Substitutions in a minibinder against L-threonine-O-3-phosphate decarboxylase

The target was L-threonine-O-3-phosphate decarboxylase, an enzyme of cobalamin biosynthesis. The site was a glutamate-rich surface, formed mainly by helices and loops, that included a small hydrophobic patch.

Target sequence: MIKPRTQLHGLEICEHGGKVESDKKGGVIDFSANLNPYGPPDFVYDAIKEAMAEISLYPDTESRELREKISKKIGCKEEEVLVGAGVSELIQLVATSFVKNRVLLPKHTYGEYEVAAKMMGAKIKRVEMPGLRVYPELIEEEMEKDDVVFICNPNNPTGQYLGKKELERIMEEAERADALVVVDEAYVDFVRNAFPSHDFSTQNMIILRSLTKSFAIPGVRIGYAISSTEIISAMRKVKAPWSVDVLAQKVGEAAIEDAAFLAETMKKIERSKGRMETRLRALNLHIHSDANFYILDVGKAKEVKRELLTQGLLVRDCTSFGLPSHIRFSVRTEEENERLMDALAVFPGDL

Starting binder sequence (85 residues): MSEALKRIIIKELKDIKETLKNPLIPTLAAIHKVEKILERIGNREEFKEVRELLQEIRAELLVIRSTLDSAIRKTKEAIRMVRRL

Folding the sequences together gives this model.
């Protein structure tokens, strides 16, 4: 019998939100996929229509037009940008290029970092999260030479955003330790007053950004990495040619030029977050998030998920994050959010 | 410089760092718990004196956090200095 690499033994495929029962089944409101509820915007469909004329051609392997637009928006060099078939491809490229012996992760974070690290045969060192929060001190204390540190910011599933001073501390230690910090900013567009993380030195940092959550286009696999020319050049060597299709490149180009959709919809989401938090406080549930999703201790997440689903409300059971008592739910439209808040009002804490 | 001595010193410094890390984690947890209590009681007048004391407790815990953080960082720097000898 042909045997796979030893490190694949017992490696499990990650569980994700929205995967099982999406809006396509009808009658179910999906709070588990963490998408902007107001998208996709019309320009996405227009870009797809324009790109249809090019589907008989190989896409640009370098995504040059998209990289030019990203670099102008960010204020960096085109050689400091790499486009990927979603952040999921970029995570694997980072792991293939830089993960050697050890990866450092917050205890409760996005599951694909661990999968990618284990595929490379690395040890996983988990950093404690008192109160379900990431503390720079605990990451810095643990960091060693040649570590690759994955930081999801805002963190999935807990919703915490590390600010400028917190990230600066981590990056200063990464420089001293000669470690690499990968900052996954898939949810940064939902953060009020996010700082421009790309202003830091790129020698010890890779920033990952996604277009899929903020534009509600998860079916269009498009994301990008920002780092030094040297780091980007290394990742390019392991990237599959043509992995980013022509539709994704055209959609990405249009999304990068967006002037209005994100600004308008983020205002709506911010108002909805305020209302949801007010409703939750009335139930003595004091939770906060810097992103477009919340984590809530409900005691028995599997049972609460099951019950909410009978009411057409799909939430994420956080057992796969190591949090079997917690559910995660995203911010949707006001009408949808009110339905979820009403359903939670009859489950105060004991379910 | 004796490489055996450097290895011994680095091992001992790492032991010190771990000793300092152990109280940092529960200190951070305690700060979080105090903050959650403050959220629950809000501005309610019946808890005014408790709220003020909790704010003092939080201030004391923040000093402990800062002191442990500083000691840990200096211990890591000492390790780096020994490695460069």
């Amino acid at each position: 019998m042909i045997k796979p690499r030893t490190q694949l033994h017992g490696l499990e495929i990650c569980e994700h939100g929205g995967k099982v029962e999406s809006d396509k089944k009808g009658g179910v409101i999906d709070f588990s996929a963490n998408l902007n509820p107001y998208g996709p915007p019309d320009f996405v469909y227009d870009a797809i229509k324009e790109a249809m004329a090019e589907i008989s051609l190989y896409p640009d392997t370098e995504s040059r037009e998209l990289r030019e637009k990203i670099s102008k928006k960010i204020g960096c060099k085109e050689e400091e940008v790499l486009v990927g078939a979603g952040v999921s491809e970029l995570i694997q490229l980072v792991a293939t290029s830089f993960v050697k012996n050890r990866v450092l992760l917050p205890k409760h974070t996005y599951g694909e970092y661990e999968v990618a690290a284990k595929m490379m045969g690395a040890k996983i060192k988990r950093v404690e999260m008192p109160g379900l929060r990431v503390y720079p001190e605990l990451i810095e204390e643990e960091m060693e030479k040649d570590d690759v540190v994955f930081i999801c910011n805002p963190n999935n599933p807990t919703g915490q955003y590390l600010g400028k001073k917190e990230l600066e501390r981590i990056m200063e230690e990464a420089e001293r330790a000669d470690a690499l910090v990968v900052v996954d900013e898939a949810y940064v567009d939902f953060v009020r007053n996010a700082f421009p993380s790309h202003d830091f030195s790129t020698q010890n940092m890779i920033i990952l950004r996604s277009l899929t959550k903020s534009f509600a286009i998860p079916g269009v696999r498009i994301g990008y990495a920002i780092s030094s020319t040297e780091i980007i050049s290394a990742m390019r060597k392991v990237k599959a040619p043509w992995s980013v299709d022509v539709l994704a490149q055209k959609v990405g180009e249009a999304a990068i030029e967006d002037a209005a959709f994100l600004a308008e919809t983020m205002k709506k989401i911010e108002r909805s977050k305020g209302r949801m938090e007010t409703r939750l406080r009335a139930l003595n549930l004091h939770i906060h998030s810097d992103a477009n999703f919340y984590i809530l201790d409900v005691g028995k997440a599997k049972e609460v998920k099951r019950e909410l689903l009978t009411q057409g409300l799909l939430v994420r059971d956080c057992t796969s994050f190591g949090l079997p008592s917690h559910i995660r739910f995203s911010v949707r439209t006001e009408e949808e959010n009110e339905r979820l808040m009403d359903a939670l009002a009859v489950f105060p804490g004991d379910l | 410089m004796s490489e055996a001595l450097k290895r011994i010193i680095i091992k001992e410094l790492k032991d010190i760092k771990e000793t300092l890390k152990n109280p940092l984690i529960p200190t951070l947890a305690a700060i979080h718990k105090v903050e959650k209590i403050l959220e629950r009681i809000g501005n309610r007048e019946e808890f005014k004196e408790v709220r003020e004391l909790l704010q003092e407790i939080r201030a004391e815990l923040l000093v402990i956090r800062s002191t442990l953080d500083s000691a840990i960082r200096k211990t890591k720097e000492a390790i780096r200095m020994v490695r460069r000898l």

All structures and effects on binding described here were computed by a predictive model, and none was measured in a laboratory.

In the starting model, the binder's first helix laid Leu24, Ile25 and Leu28 over the patch around target Leu138, while its Lys17 and Lys21 paired with target Glu141. From the second helix, Arg65 formed a salt bridge with target Glu137, and Lys76 and Arg80 did so with target Glu173. Each variant was compared with its parent, the best design up to that point. Substitutions always refer to the binder, and target residues are marked as such.

The first variant combined Lys21→Arg, Leu28→Ala, Arg40→Tyr and Arg80→Phe. Predicted affinity was far lower, and no reliable bound arrangement emerged. In the parent, Leu28 rested against target Pro130, Tyr135 and Leu138. Alanine would cover less of this patch, and phenylalanine could not replace the salt bridge from Arg80 to target Glu173, so either loss may have contributed.

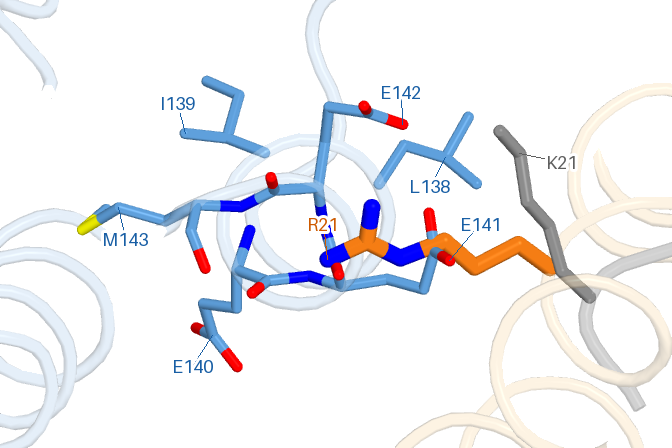
Lys21→Arg, overlaid on the parent's pose near target residues Leu138 to Met143, with the old side chain gray, the new one orange and target residues blue. Only one of the repeated predictions is pictured each time, with dashes for its possible hydrogen bonds; a bond that most other predictions lack is treated as absent in the text.

Lys17→Arg, Glu35→Asp, Lys36→Ala and Glu39→Lys together lowered predicted affinity. Lys17 had formed a salt bridge with target Glu141 and a hydrogen bond to its backbone, whereas arginine only grazed target Glu141 and Glu144, suggesting that charge alone was insufficient. Ala36 lost the hydrogen bond to the backbone of target His286, although Lys39 now lay against that residue. Position 35 remained outside the interface.

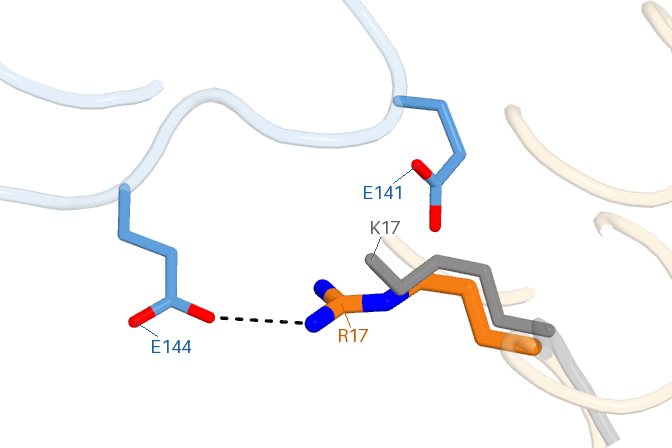
Lys17→Arg with target Glu141 and Glu144.

With Ile8→Ala, Lys36→Met and Leu53→Lys, predicted affinity was higher, and this variant became the parent. Met36 gave up the backbone hydrogen bond and merely brushed target His286, while binder Arg40 settled against that histidine. Positions 8 and 53 made no lasting contact with the target. The new packing may have outweighed the lost bond, but no single substitution could be credited.

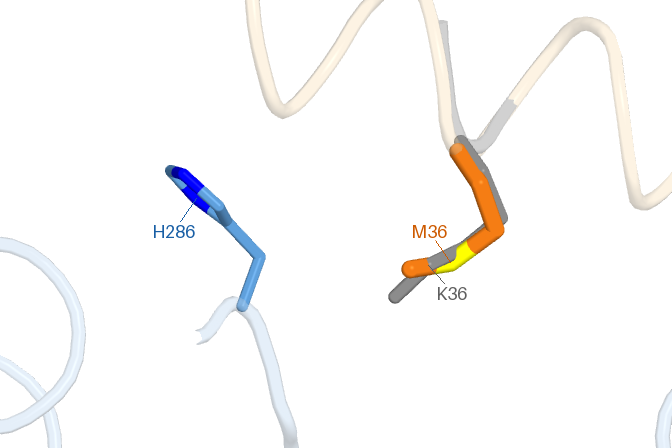
Lys36→Met with target His286.

The next variant carried Leu28→Thr, Arg65→Ser and Arg80→Met. Its predicted affinity was much lower, and the binder could not be placed with confidence. Arg65 had both leaned on target Tyr135 and paired with target Glu137, roles for which serine lacks the length and charge. Threonine probably covered the hydrophobic patch less well than leucine, and methionine offered no charge to target Glu173.

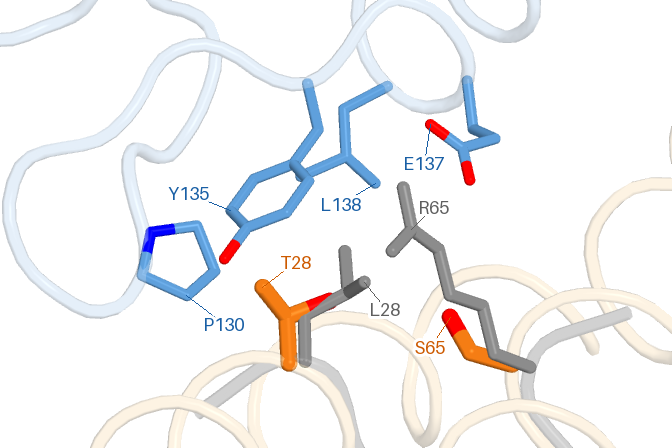
Leu28→Thr and Arg65→Ser, overlaid on the parent's pose, with target Pro130, Tyr135, Glu137 and Leu138.

Introducing Leu24→Glu, Arg65→Thr and Lys76→Arg lowered predicted affinity sharply and left the binding mode uncertain. A carboxylate replaced the leucine that had touched target Leu138, and the salt bridge to target Glu137 could no longer form, both plausible penalties on an acidic surface. Arg76 kept its charge but might not have reproduced lysine's hydrogen bonds to the backbone of target Glu140 and Met143.

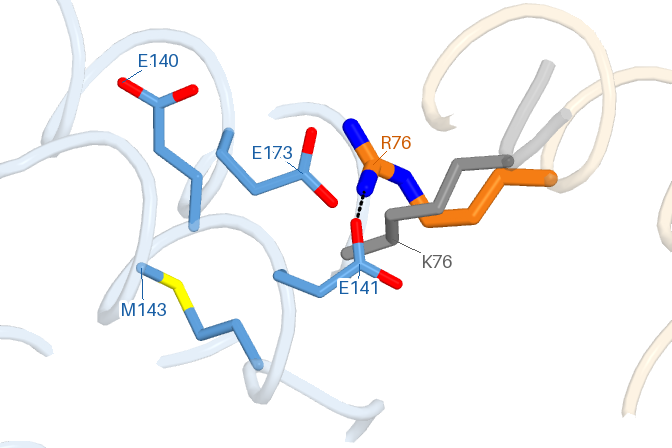
Lys76→Arg with target Glu140, Glu141, Met143 and Glu173.

For Ile25→Met, Leu28→Lys, Glu39→Arg and Arg65→Asn, predicted affinity was far below the parent's, with no dependable model of the complex. Likely causes were the charge introduced where Leu28 had met the hydrophobic patch and the removal of the Arg65 salt bridge. The contacts of Ile25 with target Glu128 and Leu138, and of Glu39 with target His286, may also have suffered.

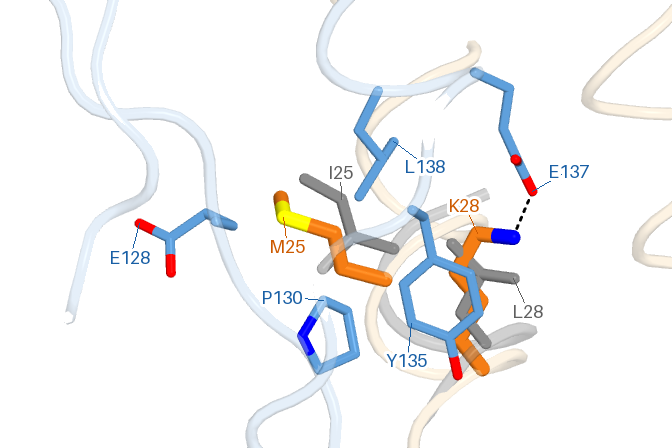
Leu28→Lys and Ile25→Met with target Glu128, Pro130, Tyr135, Glu137 and Leu138.

His32→Asn, Glu39→Pro, Arg65→Glu and Lys76→Tyr were then made together. Predicted affinity was much lower, and the binder's position was unresolved. In the parent's geometry, Glu65 would face the like charge of target Glu137, and Tyr76 could not form a salt bridge with target Glu173. Proline may also have distorted the first helix, whose His32 had rested on target Gly131.

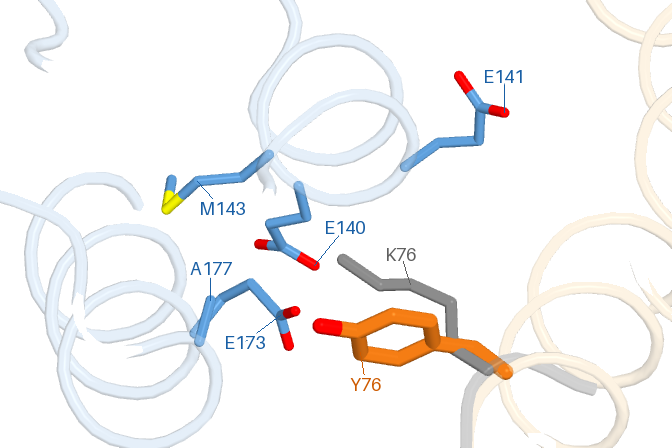
Lys76→Tyr, overlaid on the parent's pose, with target Glu140, Glu141, Met143, Glu173 and Ala177.

A variant with Lys21→Leu, Glu39→Gly, Arg40→Gln and Arg80→Tyr had lower predicted affinity. Leu21 still touched target Glu141 but lost the salt bridges to it and to target Glu142. Tyr80 traded a salt bridge for a hydrogen bond to target Glu173 and lay against target Arg176 and Ala177. The Gly39 backbone hydrogen-bonded to target His286, which Gln40 scarcely reached. The new neutral contacts apparently did not make up for the lost charge pairs.

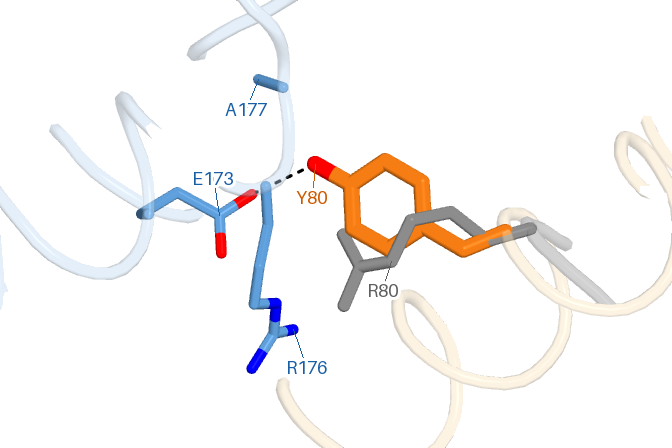
Arg80→Tyr with target Glu173, Arg176 and Ala177.

Ala4→Pro, Pro23→Gly, Asn43→Gly and Lys48→Arg gave higher predicted affinity and were carried forward in the new parent. None of these positions engaged the target consistently before or after, so contacts did not explain the gain. An indirect effect was possible, since removing a proline from the first helix or placing glycine in the loop could alter how the helices sit.

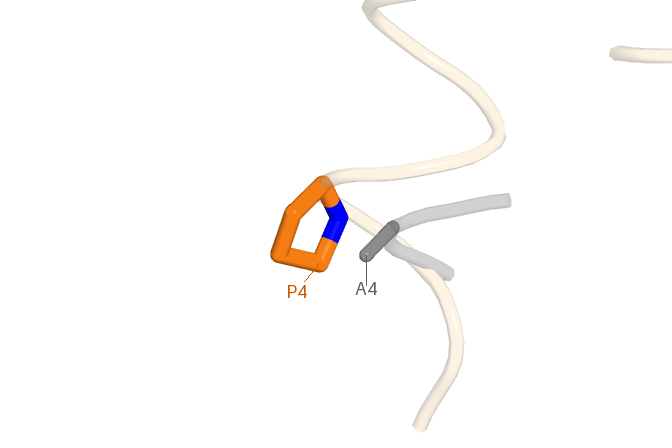
Ala4→Pro, with no target residue near enough to be drawn.

On this parent, Arg65→Asn, Lys76→Ser and Arg80→Tyr greatly lowered predicted affinity, and no convincing complex was obtained. The second helix lost the positive side chains that had paired with target Glu137 and Glu173, including the lysine that reached the target backbone. Neutral polar replacements probably could not hold this helix against the acidic surface.

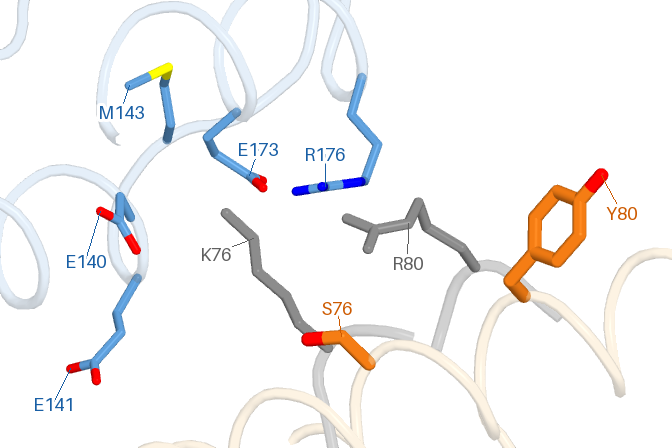
Lys76→Ser and Arg80→Tyr with target Glu140, Glu141, Met143, Glu173 and Arg176.

After Lys21→His, Ala29→Asp and Glu39→Asp, predicted affinity was lower. His21 hydrogen-bonded to target Glu128 and Glu141 in place of lysine's salt bridges, and binder Lys17 also lost its bridge to target Glu141. Asp29 only skimmed target Pro130 and Gly131. There were gains, as Asp39 hydrogen-bonded to target His286, Ile25 reached target Pro130 and Arg73 paired with target Glu140, but they seemed not to offset the weaker charge pairing along the first helix.

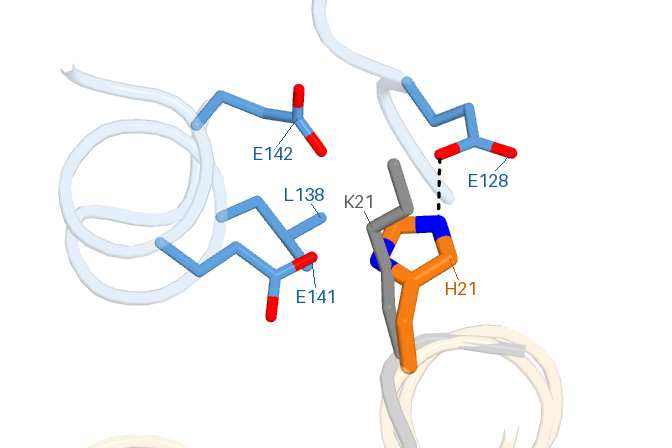
Lys21→His with target Glu128, Leu138, Glu141 and Glu142.

The combination of Lys21→Arg, Leu28→Ser, Glu39→Ser and Arg40→Ser yielded far lower predicted affinity and no trustworthy placement. Small, polar Ser28 would leave the hydrophobic patch poorly covered, and Ser39 and Ser40 would offer target His286 less surface. Arg21 preserved the charge, but its own effect could not be separated from the others.

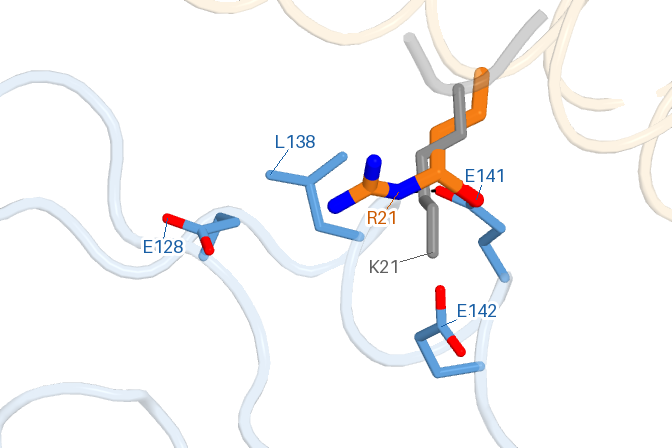
Lys21→Arg with target Glu128, Leu138, Glu141 and Glu142.

Another variant contained Leu24→Ile, Ile25→Glu and Arg73→Leu. Predicted affinity fell steeply, and the modelled complex was unreliable. Ile25 had lain against target Glu128 and Leu138, where glutamate would be expected to repel the former and suit the latter poorly. Reshaping residue 24 beside target Leu138 and removing the positive charge of Arg73 beside target Glu140 may have added to the loss.

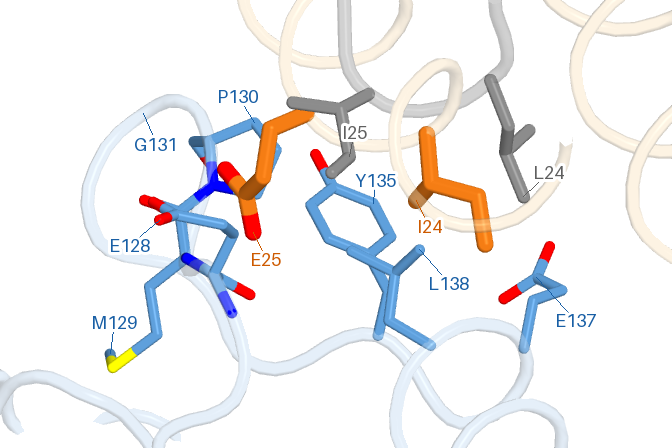
Ile25→Glu and Leu24→Ile, overlaid on the parent's pose, with target Glu128 to Gly131, Tyr135, Glu137 and Leu138.

With Leu28→Ile, Arg48→Lys and Thr67→Ile, predicted affinity was much lower. Ile28 still contacted target Pro130, Tyr135 and Leu138 and also reached target Glu137, while positions 48 and 67 stayed off the interface. Elsewhere, Arg40 lost its packing against target His286, as did Asp69 against target Glu137. Branching closer to the backbone at position 28 might have shifted the binder, but the contacts did not fully explain so large a drop.

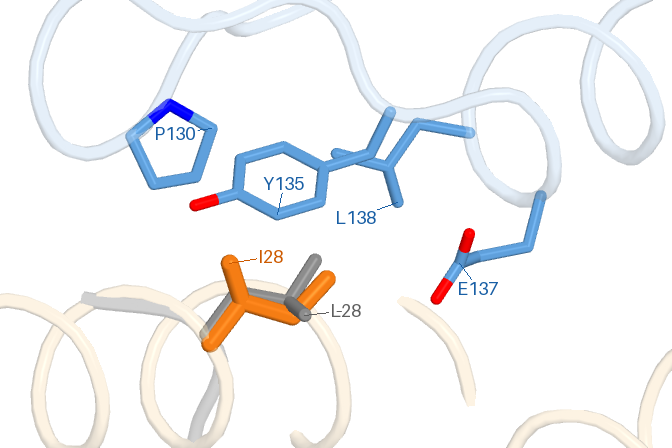
Leu28→Ile with target Pro130, Tyr135, Glu137 and Leu138.

The best design overall was the ninth variant, with higher predicted affinity than the start and a confidently modelled interface. It carried Ala4→Pro, Ile8→Ala, Pro23→Gly, Lys36→Met, Asn43→Gly, Lys48→Arg and Leu53→Lys.

Final binder sequence: MSEPLKRAIIKELKDIKETLKNGLIPTLAAIHKVEMILERIGGREEFREVREKLQEIRAELLVIRSTLDSAIRKTKEAIRMVRRL

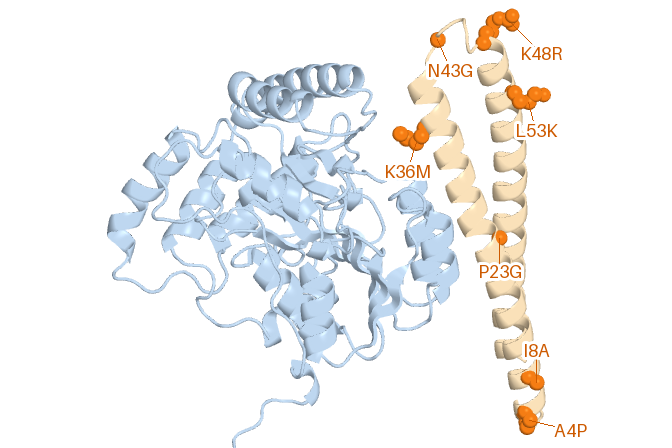
The final complex, with the target pale blue, the binder pale orange and side chains that differ from the start as orange spheres.

Taken together, the predictions favored a hydrophobic center flanked by long, positive side chains, although substitutions were always grouped and individual roles remained inferences. The center comprised Leu28 on target Pro130, Tyr135 and Leu138, supported by Leu24 and Ile25. Around it, the favored residues were Lys17 and Lys21 at target Glu141 and Glu142, Arg65 at target Tyr135 and Glu137, and Lys76 and Arg80 at target Glu173, with Glu39 and Arg40 against target His286. Lower predicted affinity accompanied every replacement of Leu28 or Arg65, acidic residues at positions 24 and 25, and neutral residues in place of these positive side chains. Even conservative exchanges at the main contacts appeared only in poorer variants, whereas the predicted gains came from changes at the edge of the interface or away from it.